Antibody Fv designs against an actinomycete MEKHLA domain protein

The starting design is an antibody Fv that sits across a largely acidic stretch of its target, a MEKHLA domain-containing protein from an Actinomycetota bacterium. Every structure and outcome here is a computational prediction, not a laboratory result.

Target: MTSLDPGEWRRLIAASYALALGEELCAPDDLDDFSGVVLCHDTAADPVFVYANQAAVRLWQRPLLGTPSRLTAPPEARSERAAALNSQTVVRGYTGVRIAASGRRFRILDATVWPVTDEQGTVCGQAAVFDSTEPVEG

Starting design: VH: EVQLVESGGGLVQPGGSLRLSCAASGFTVSDSAIHWVRQSPGKGLEWVARINPRYGFTRYADSVKGRFTISADTSKNTAYLQMNSLRAEDTAIYYCSRFIFGRLYTTDYWGQGTLVTVSS VL: DIQMTQSPILLSASVGDRVTITCRASQDISYYLAWYQQRTNGSPRLLIYSAKNLASGVPSRFSGSRSGTDFTLTISSLQPEDEADYYCQQLESGRTTFGAGTKVEIK

Predicted structure:
């Protein structure tokens, strides 16, 4: 399950978006160059990214796959991030402060977060999409 | 009730232009990807383009890339297909549609189609 | 692009017959295939999604199956209202493609 190939993760992410929100985000093979940031982490106790598109890598200025998702937030924001995103439900309008590899801080605006389910209906990840940020002074 | 209504088809000469409209009701067009699919005489269905209006994301079939532009006006709950440099092979019934990629769902929505004829 | 080879192009059968239409994908598409019905002067209507699941409101005489890259639509007992064109569509790739279609005629 946790060792799904990248093609299967893209399919699950896109299909789960449609299931959870009733609307199509894009085709699975469009996720990599999708105009907005798309991310997905697994359901481990300390979740790691299993998918990050080109926009995500550019925004954080670092490779994301295989790294703990909590490290995208500055240390002081990690508890609140974890609490806000620890459910198996859809979250709309999510905002939160994040930090890029350079130390640059920014705020995510209006993100959508959804559970990713496998073919058996078991939640295997949590994905997010957004296309808006604003700088945050540091 | 979800409905999609196409309009704007007609007769046009090769090299001409035409704009098709897809008026949506029963859902907000900004919340859903909209596709154009065409069906030419004696041929099957061919996907043409899609737009996700919320993110401004578009895709085109190779046969129309550079000549057709898909867009949406959320204030009118309407998607459009601007067709330029039209060719005889673009002659078809054009449907707008809402369907989903991947393993999903019990329902699709199609309009009734609008005929585009490209002929001298 | 992924090619969908659909057969037969034309099928003539009697009411009550079991009818089978096939599509073969040029590469693996998992279960990401849909079947559509289009009656004369009508728009396409979804019959089967995810290769094997019946769409809402579709009669149970329709079914779909997959074996590798080969997909089958079956009508267990053909009815007069089933006279139509039928298309498969792959939904694996964002450059989605359809089979060439099968016309089903009642003898």
């Amino acid at each position: 399950m946790t060792s799904l190939d990248p093609g299967e993760w893209r399919r699950l992410i896109a299909a789960s978006y449609a299931l959870a929100l009733g609307e199509e985000l894009c085709a699975p093979d469009d996720l990599d160059d999708f105009s907005g940031v798309v991310l997905c982490h697994d359901t481990a106790a300390d979740p790691v990214f299993v998918y990050a598109n080109q926009a995500a890598v550019r925004l954080w200025q670092r490779p994301l796959l295989g790294t703990p998702s909590r490290l995208t937030a500055p240390p002081e924001a990690r508890s609140e991030r974890a609490a806000a995103l620890n459910s198996q439900t859809v979250v709309r309008g999510y905002t939160g402060v994040r930090i890029a590899a350079s130390g640059r801080r920014f705020r995510i605006l209006d993100a959508t977060v959804w559970p990713v389910t496998d073919e058996q209906g078991t939640v295997c990840g949590q994905a997010a999409v957004f296309d808006s940020t604003e700088p945050v002074e540091g | 009730e979800v409905q999609l209504v196409e309009s704007g088809g007609g007769l046009v000469q090769p090299g001409g232009s035409l704009r098709l409209s897809c008026a949506a009701s029963g859902f907000t067009v900004s919340d859903s990807a909209i596709h154009w699919v065409r069906q030419s005489p004696g041929k099957g269905l061919e996907w043409v383009a899609r737009i996700n209006p919320r993110y401004g994301f578009t895709r085109y079939a190779d046969s129309v890339k550079g000549r057709f532009t898909i867009s949406a006006d959320t204030s009118k709950n309407t998607a459009y297909l601007q067709m330029n440099s039209l060719r005889a092979e673009d002659t078809a019934i054009y449907y707008c549609s809402r369907f989903i990629f991947g393993r999903l769902y019990t329902t699709d929505y199609w309009g009734q189609g609008t005929l585009v004829t490209v002929s001298s | 692009d992924i090619q969908m080879t659909q057969s037969p192009i034309l099928l003539s059968a009697s009411v009550g017959d079991r009818v089978t239409i096939t599509c073969r994908a040029s590469q693996d598409i998992s279960y990401y295939l849909a079947w559509y019905q289009q009656r004369t002067n009508g728009s396409p209507r979804l019959l089967i999604y995810s290769a094997k699941n019946l769409a809402s409101g579709v009669p149970s005489r329709f079914s779909g199956s997959r074996s590798g890259t080969d997909f089958t639509l079956t009508i267990s007992s053909l009815q007069p209202e089933d006279e139509a064109d039928y298309y498969c569509q792959q939904l694996e790739s964002g450059r989605t493609t359809f089979g060439a279609g099968t016309k089903v005629e009642i003898k």

Binder residues carry H: for the heavy chain or L: for the light, numbered sequentially along each chain; residues without a prefix are the target's. H:Ser32, H:His35 and H:Arg98 make polar contacts with the loop bearing Glu23 and Glu24, while H:Arg50 and H:Arg59 form salt bridges to Asp30. H:Tyr55 and H:Phe57 lie against Phe34, and the light chain reaches Arg11 and Asp29.

The first variant combines H:Ala33Leu, H:Arg54Ile and L:Tyr32Val. The alanine rests on Glu24, the arginine grazes Asp131, and the tyrosine lies against Arg11. Predicted affinity falls sharply, and no reliable pose emerges. Leucine may crowd Glu24 and valine may cover too little of Arg11, but the effects cannot be separated.

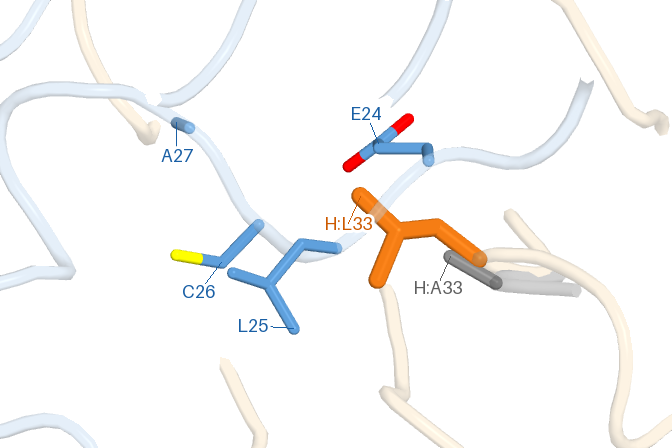
H:Ala33Leu near Glu24 and Leu25, overlaid on the earlier pose, with the old side chain gray, the new one orange and target residues blue. The close-ups each come from a single predicted structure, whose polar contacts are dashed; the text counts only contacts that most of the models share.

H:Ile100Phe, H:Arg103Gln and L:Tyr32Pro replace an isoleucine against Glu24, an arginine at the edge of Ala15, Asp118 and Glu119, and the tyrosine on Arg11. The calculation strongly disfavors the set and cannot place it with confidence. Losing both an aromatic face and a positive charge near acidic residues could explain this.

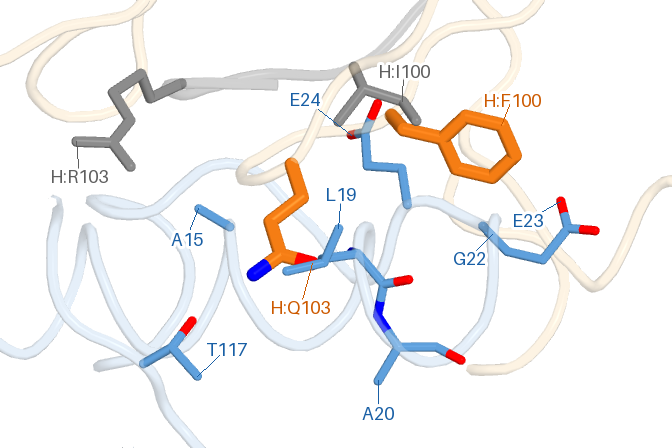
H:Arg103Gln and H:Ile100Phe overlaid on the earlier pose, near Ala15, Leu19 and Glu24.

The next variant pairs H:Phe57Tyr with L:Glu92Gln. The phenylalanine contacts Cys26, Asp30 and Phe34, and the glutamate forms a salt bridge with Arg11. The pair is predicted to bind far more weakly, with an uncertain pose. Both changes are conservative; perhaps nothing in this setting compensates for the lost salt bridge.

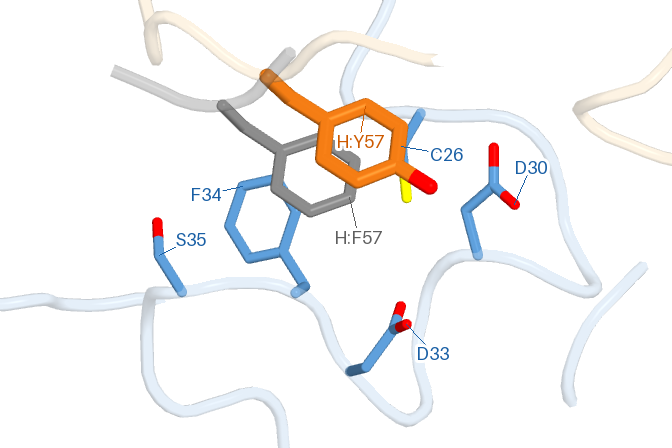
H:Phe57Tyr beside Cys26, Asp30 and Phe34.

H:Arg54Gly, H:Ile100Glu and L:Tyr32Thr revisit the positions near Asp131, Glu24 and Arg11, respectively. The result is computed to be very unfavorable, and its placement is unresolved. A carboxylate beside Glu24 would probably be repelled, and threonine offers Arg11 no ring to lie against.

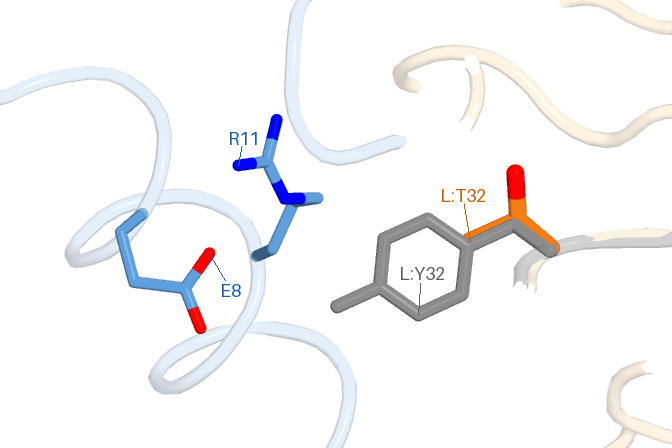
L:Tyr32Thr near Glu8 and Arg11, overlaid on the earlier pose.

H:Arg50His and L:Ser93Arg alter a salt bridge to Asp30 and a hydrogen bond to Asp29. Predicted affinity drops steeply, leaving no dependable model of the complex. Histidine is shorter than arginine and mostly neutral, so it is unlikely to keep the bridge, and a charge added at another position evidently does not compensate.

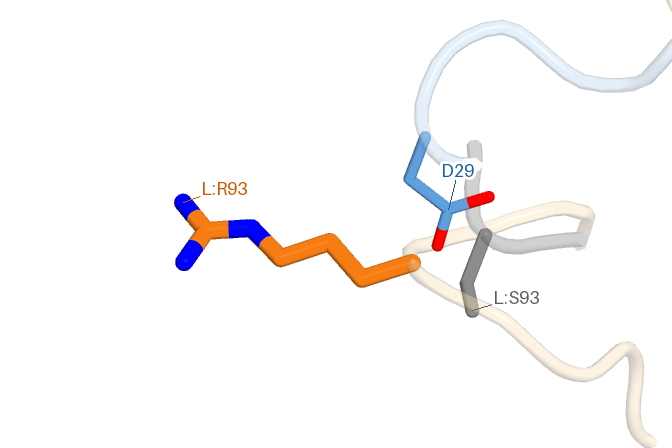
L:Ser93Arg next to Asp29, overlaid on the earlier pose.

In H:Phe57Leu, H:Tyr105Val and L:Ser93Trp, the outgoing residues are the ring on Cys26, Asp30 and Phe34, a tyrosine with no steady contact, and the serine bonded to Asp29. This variant is heavily disfavored by the calculation. Its pose is uncertain, but leucine may cover Phe34 poorly and tryptophan may be too bulky.

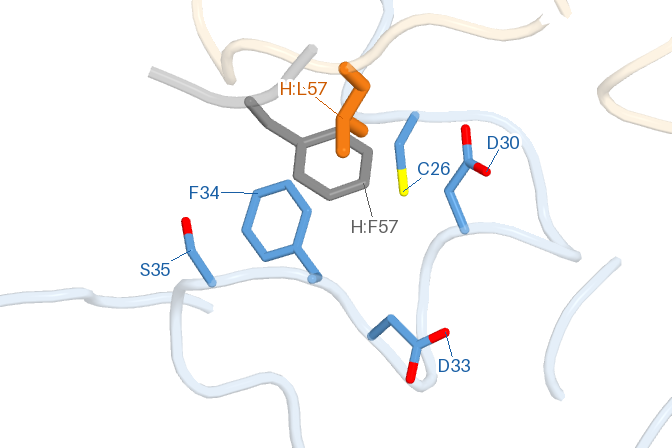
H:Phe57Leu beside Cys26, Asp30 and Phe34.

H:Arg50Tyr and H:Arg59Trp exchange both arginines that pair with Asp30, the second of which also bridges to Asp33. Binding is predicted to be much weaker, with no settled pose. Neutral aromatic side chains would leave these aspartates without their countercharges, the likeliest explanation.

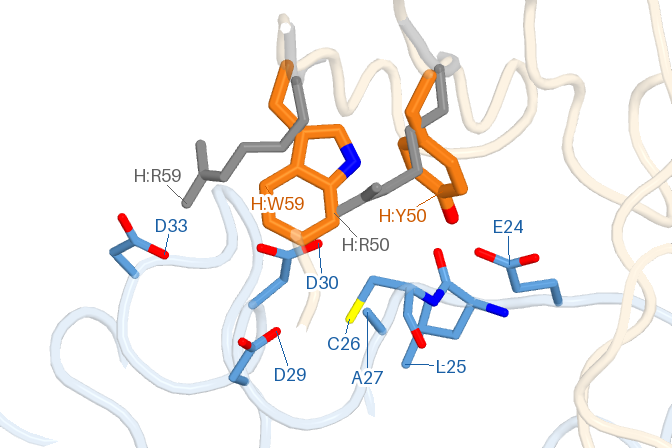
H:Arg59Trp and H:Arg50Tyr near Asp30 and Asp33, overlaid on the earlier pose.

Another variant carries H:Arg50Gly, L:Ser93Lys and L:Gly94Asn. The arginine pairs with Asp30, while the serine and the glycine backbone hydrogen-bond to Asp29. Predicted affinity falls a long way, and the Fv is not reliably placed. A third different replacement of H:Arg50 has now fared poorly, which suggests its charge matters, although it never changes alone.

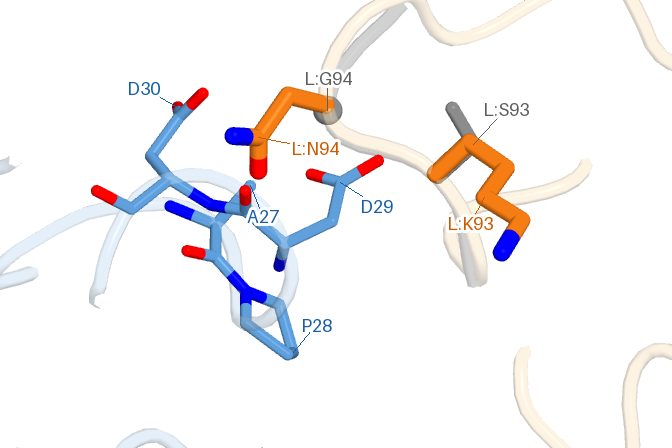
L:Gly94Asn and L:Ser93Lys near Asp29 and Asp30, overlaid on the earlier pose.

H:Tyr55Leu comes with H:Phe99Arg and H:Leu104Arg. The tyrosine nestles among Leu25, Phe34, Val129 and Asp131, its backbone bonded to Ser35; the other two only brush Glu24 and Leu19, respectively. The combination is computed to be strongly unfavorable and yields no trustworthy pose. Leucine probably underfills the tyrosine's site, and extra positive charge is apparently not enough, even on this acidic surface.

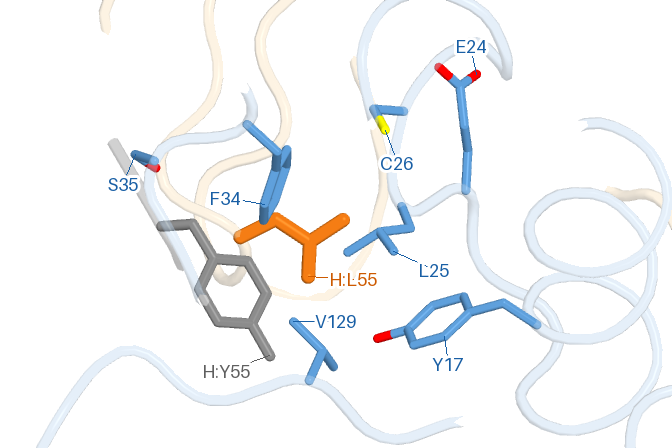
H:Tyr55Leu near Leu25, Phe34 and Val129, overlaid on the earlier pose.

H:Asp31Tyr and L:Gly94Leu change an aspartate on the fringe of Glu23 and the glycine whose backbone bonds to Asp29. The calculation disfavors this by a wide margin, without settling on a pose. Removing an acid near Glu23 seems harmless, so suspicion falls on the glycine, where a side chain could clash or distort the loop.

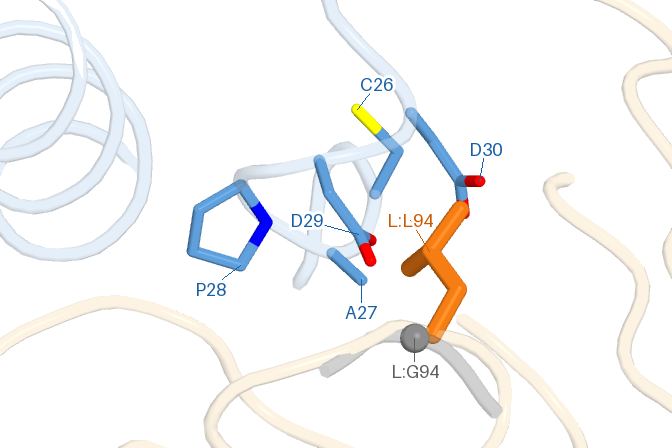
L:Gly94Leu near Pro28, Asp29 and Asp30, overlaid on the earlier pose.

H:His35Lys and L:Gly94Val affect the hydrogen bonds to Glu24 and Asp29. The variant is predicted to bind much more weakly, and its contacts cannot be assigned. Lysine complements Glu24 in charge but may not reproduce the histidine's geometry, and branched valine restricts a backbone that glycine leaves free.

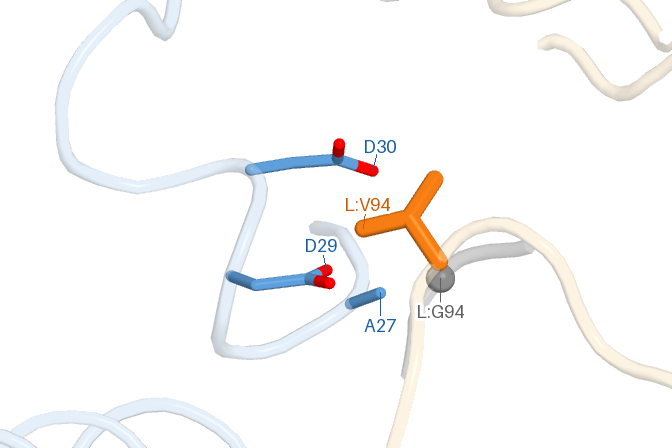
L:Gly94Val near Ala27, Asp29 and Asp30, overlaid on the earlier pose.

L:Tyr32Trp and L:Glu92Gln change the ring that lies on Arg11 and the acid that pairs with it. Predicted affinity rises, and this becomes the best design so far, with both substitutions carried forward. Tryptophan keeps Arg11 and extends over Ala14, Ala15 and Pro28. Glutamine hydrogen-bonds to Arg11 and Asp29, packs against Pro28 and Asp29, and makes a backbone-to-backbone bond with Asp29. L:Ser93 and L:Gly94 lose their bonds to Asp29, while H:Ile100 gains contact with Glu23 and H:Tyr105 with Gly22. A neutral amide plausibly suits a spot between opposite charges. Since the same glutamine fared poorly alongside H:Phe57Tyr, it may need the larger ring beside it.

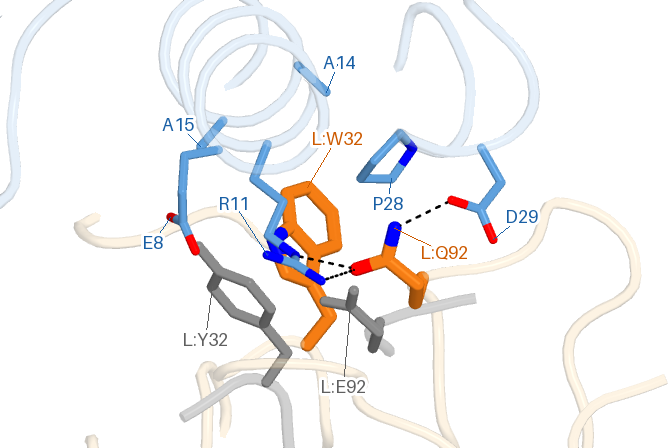
L:Glu92Gln and L:Tyr32Trp with Arg11, Ala14, Ala15, Pro28 and Asp29.

On this new background, H:Arg59Pro, H:Arg98Lys and L:Ile29Arg replace the arginine bridging Asp30 and Asp33 and residues that just reach Gly22 and Arg11, respectively. The outcome is computed to be highly unfavorable, with no credible pose. Proline removes the bridges and may disturb the backbone, while the new arginine could repel Arg11.

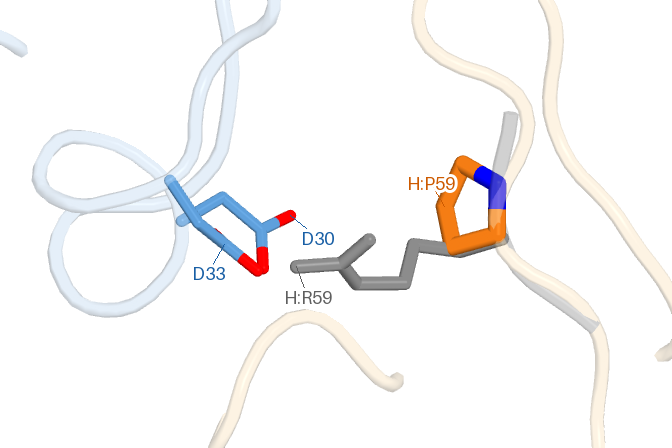
H:Arg59Pro near Asp30 and Asp33, overlaid on the earlier pose.

H:Arg103Glu, H:Tyr105Phe and L:Gln92Glu alter the arginine against Glu119, the tyrosine against Leu19 and Gly22, and the glutamine linking Arg11 to Asp29. Predicted affinity falls far below that of the best design so far, and the pose is indeterminate. Repulsion is a reasonable guess, since the new carboxylates would sit near Glu119 and Asp29.

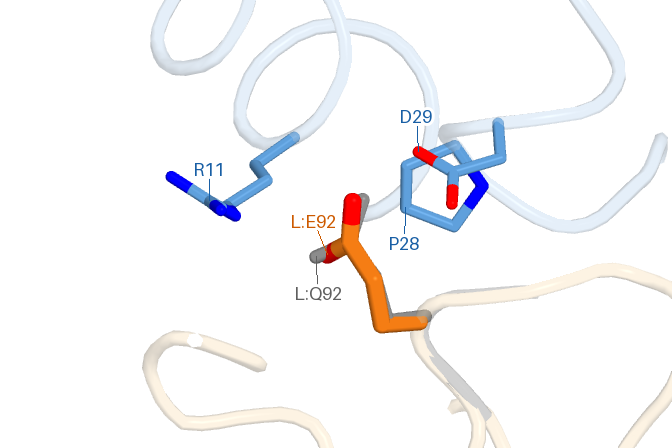
L:Gln92Glu near Arg11, Pro28 and Asp29, overlaid on the earlier pose.

H:Phe57Val, L:Trp32Tyr and L:Ser93Gly shrink the ring on Asp30 and Phe34, the ring spanning Arg11 to Pro28, and a serine now only skimming Ala27 and Asp29. The calculation strongly disfavors them and gives no firm placement. Lost packing is the probable cause, and tyrosine at L:32 with glutamine at L:92 again accompanies a poor result.

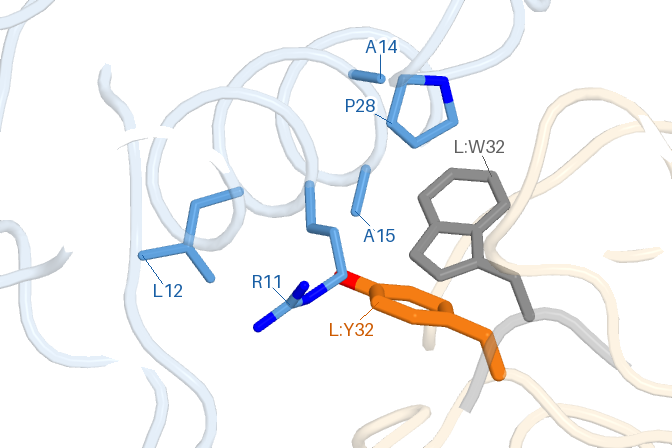
L:Trp32Tyr beside Arg11, Ala14, Ala15 and Pro28.

H:Ser32Arg and L:Gln92Thr replace a serine now bonded to the Glu24 backbone and the glutamine that engages Arg11, Pro28 and Asp29. This pair is predicted to bind far more weakly. The arginine bonds to the Gly22 backbone instead, and threonine makes only glancing contact with the glutamine's partners. H:Ala33 and H:His35 lose Glu24, although L:Tyr31 gains Glu119. Threonine seems too short, and the bulky arginine may push the heavy chain off Glu24.

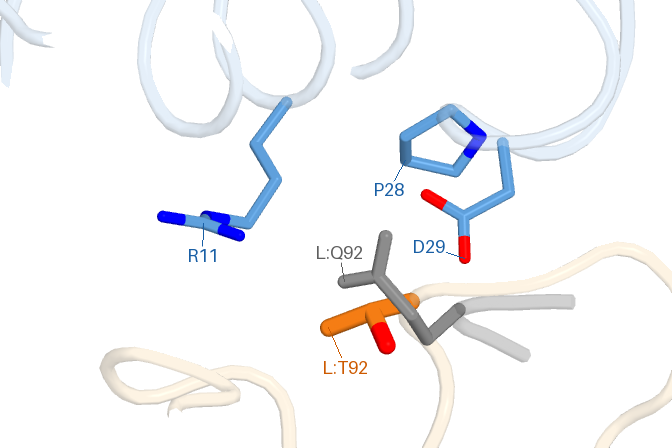
L:Gln92Thr with Arg11, Pro28 and Asp29.

H:Asn52Arg, H:Phe57Tyr and H:Gly102Pro change an asparagine bonded to the backbone of Glu24 and Leu25, the ring on Asp30 and Phe34, and a glycine grazing Ala15. The variant is predicted to bind more tightly, and all three substitutions are kept. Arginine retains the Glu24 backbone bond, lies along Leu25 and reaches far enough to hydrogen-bond to Tyr17. Tyrosine preserves the ring's packing, extends it to Ser35 and adds a hydrogen bond to Asp30. Proline only brushes Ala15 and Ala18 but may stiffen its loop. Elsewhere, H:Arg54 forms a salt bridge with Asp110 and H:Ser32 bonds to Glu23, while H:Ile100 loses Glu23. No single substitution can be credited, particularly as H:Phe57Tyr earlier belonged to a disfavored pair.

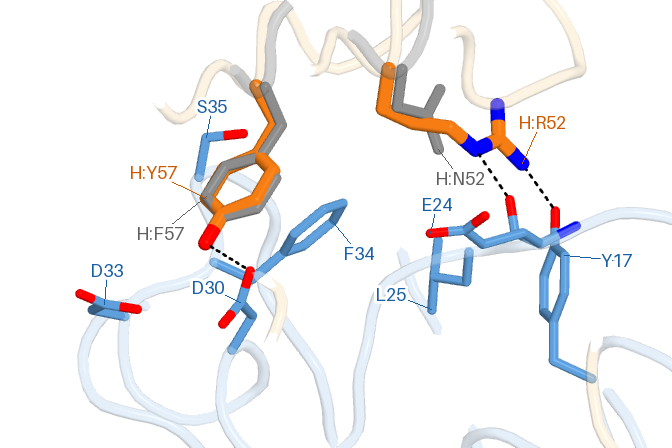
H:Phe57Tyr and H:Asn52Arg with Tyr17, Glu24, Leu25, Asp30 and Phe34.

This variant is the best overall, with a confidently modelled interface and a predicted affinity far above the starting design's. It carries H:Asn52Arg, H:Phe57Tyr, H:Gly102Pro, L:Tyr32Trp and L:Glu92Gln.

Final design: VH: EVQLVESGGGLVQPGGSLRLSCAASGFTVSDSAIHWVRQSPGKGLEWVARIRPRYGYTRYADSVKGRFTISADTSKNTAYLQMNSLRAEDTAIYYCSRFIFPRLYTTDYWGQGTLVTVSS VL: DIQMTQSPILLSASVGDRVTITCRASQDISYWLAWYQQRTNGSPRLLIYSAKNLASGVPSRFSGSRSGTDFTLTISSLQPEDEADYYCQQLQSGRTTFGAGTKVEIK

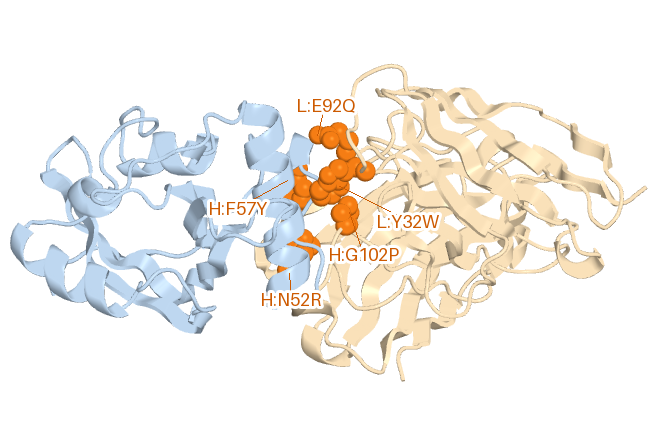
The whole final complex, with the target pale blue, the binder pale orange and the side chains that differ from the start as orange spheres.

For this target, the predictions favor well-placed positive charge against the acids: H:Arg50 on Glu24 and Asp30, H:Arg59 on Asp30 and Asp33, H:Arg98 on Glu23 and H:Arg54 on Asp110. H:Arg52 and H:Arg103 add long reach, hydrogen-bonding to Tyr17 and to Ser16 and Thr117, respectively. Aromatic rings supply much of the packing, with H:Tyr55 and H:Tyr57 around Phe34, H:Phe101 across Ala18, Cys26 and Ala27, and L:Trp32 from Arg11 to Pro28. Alongside that tryptophan, the neutral amide of L:Gln92 is favored between Arg11 and Asp29.

The calculations also favor keeping H:Ser32, H:Ala33 and L:Gly94 small, and H:His35 bonded to Glu24. They argue against shrinking the contact rings, removing the arginines at Asp30, placing acids beside Glu24 or Glu119, and adding basic residues on charge alone. Because every variant changes several residues, these preferences are inferred from combinations, and a substitution from a disfavored set can still belong in a favored one.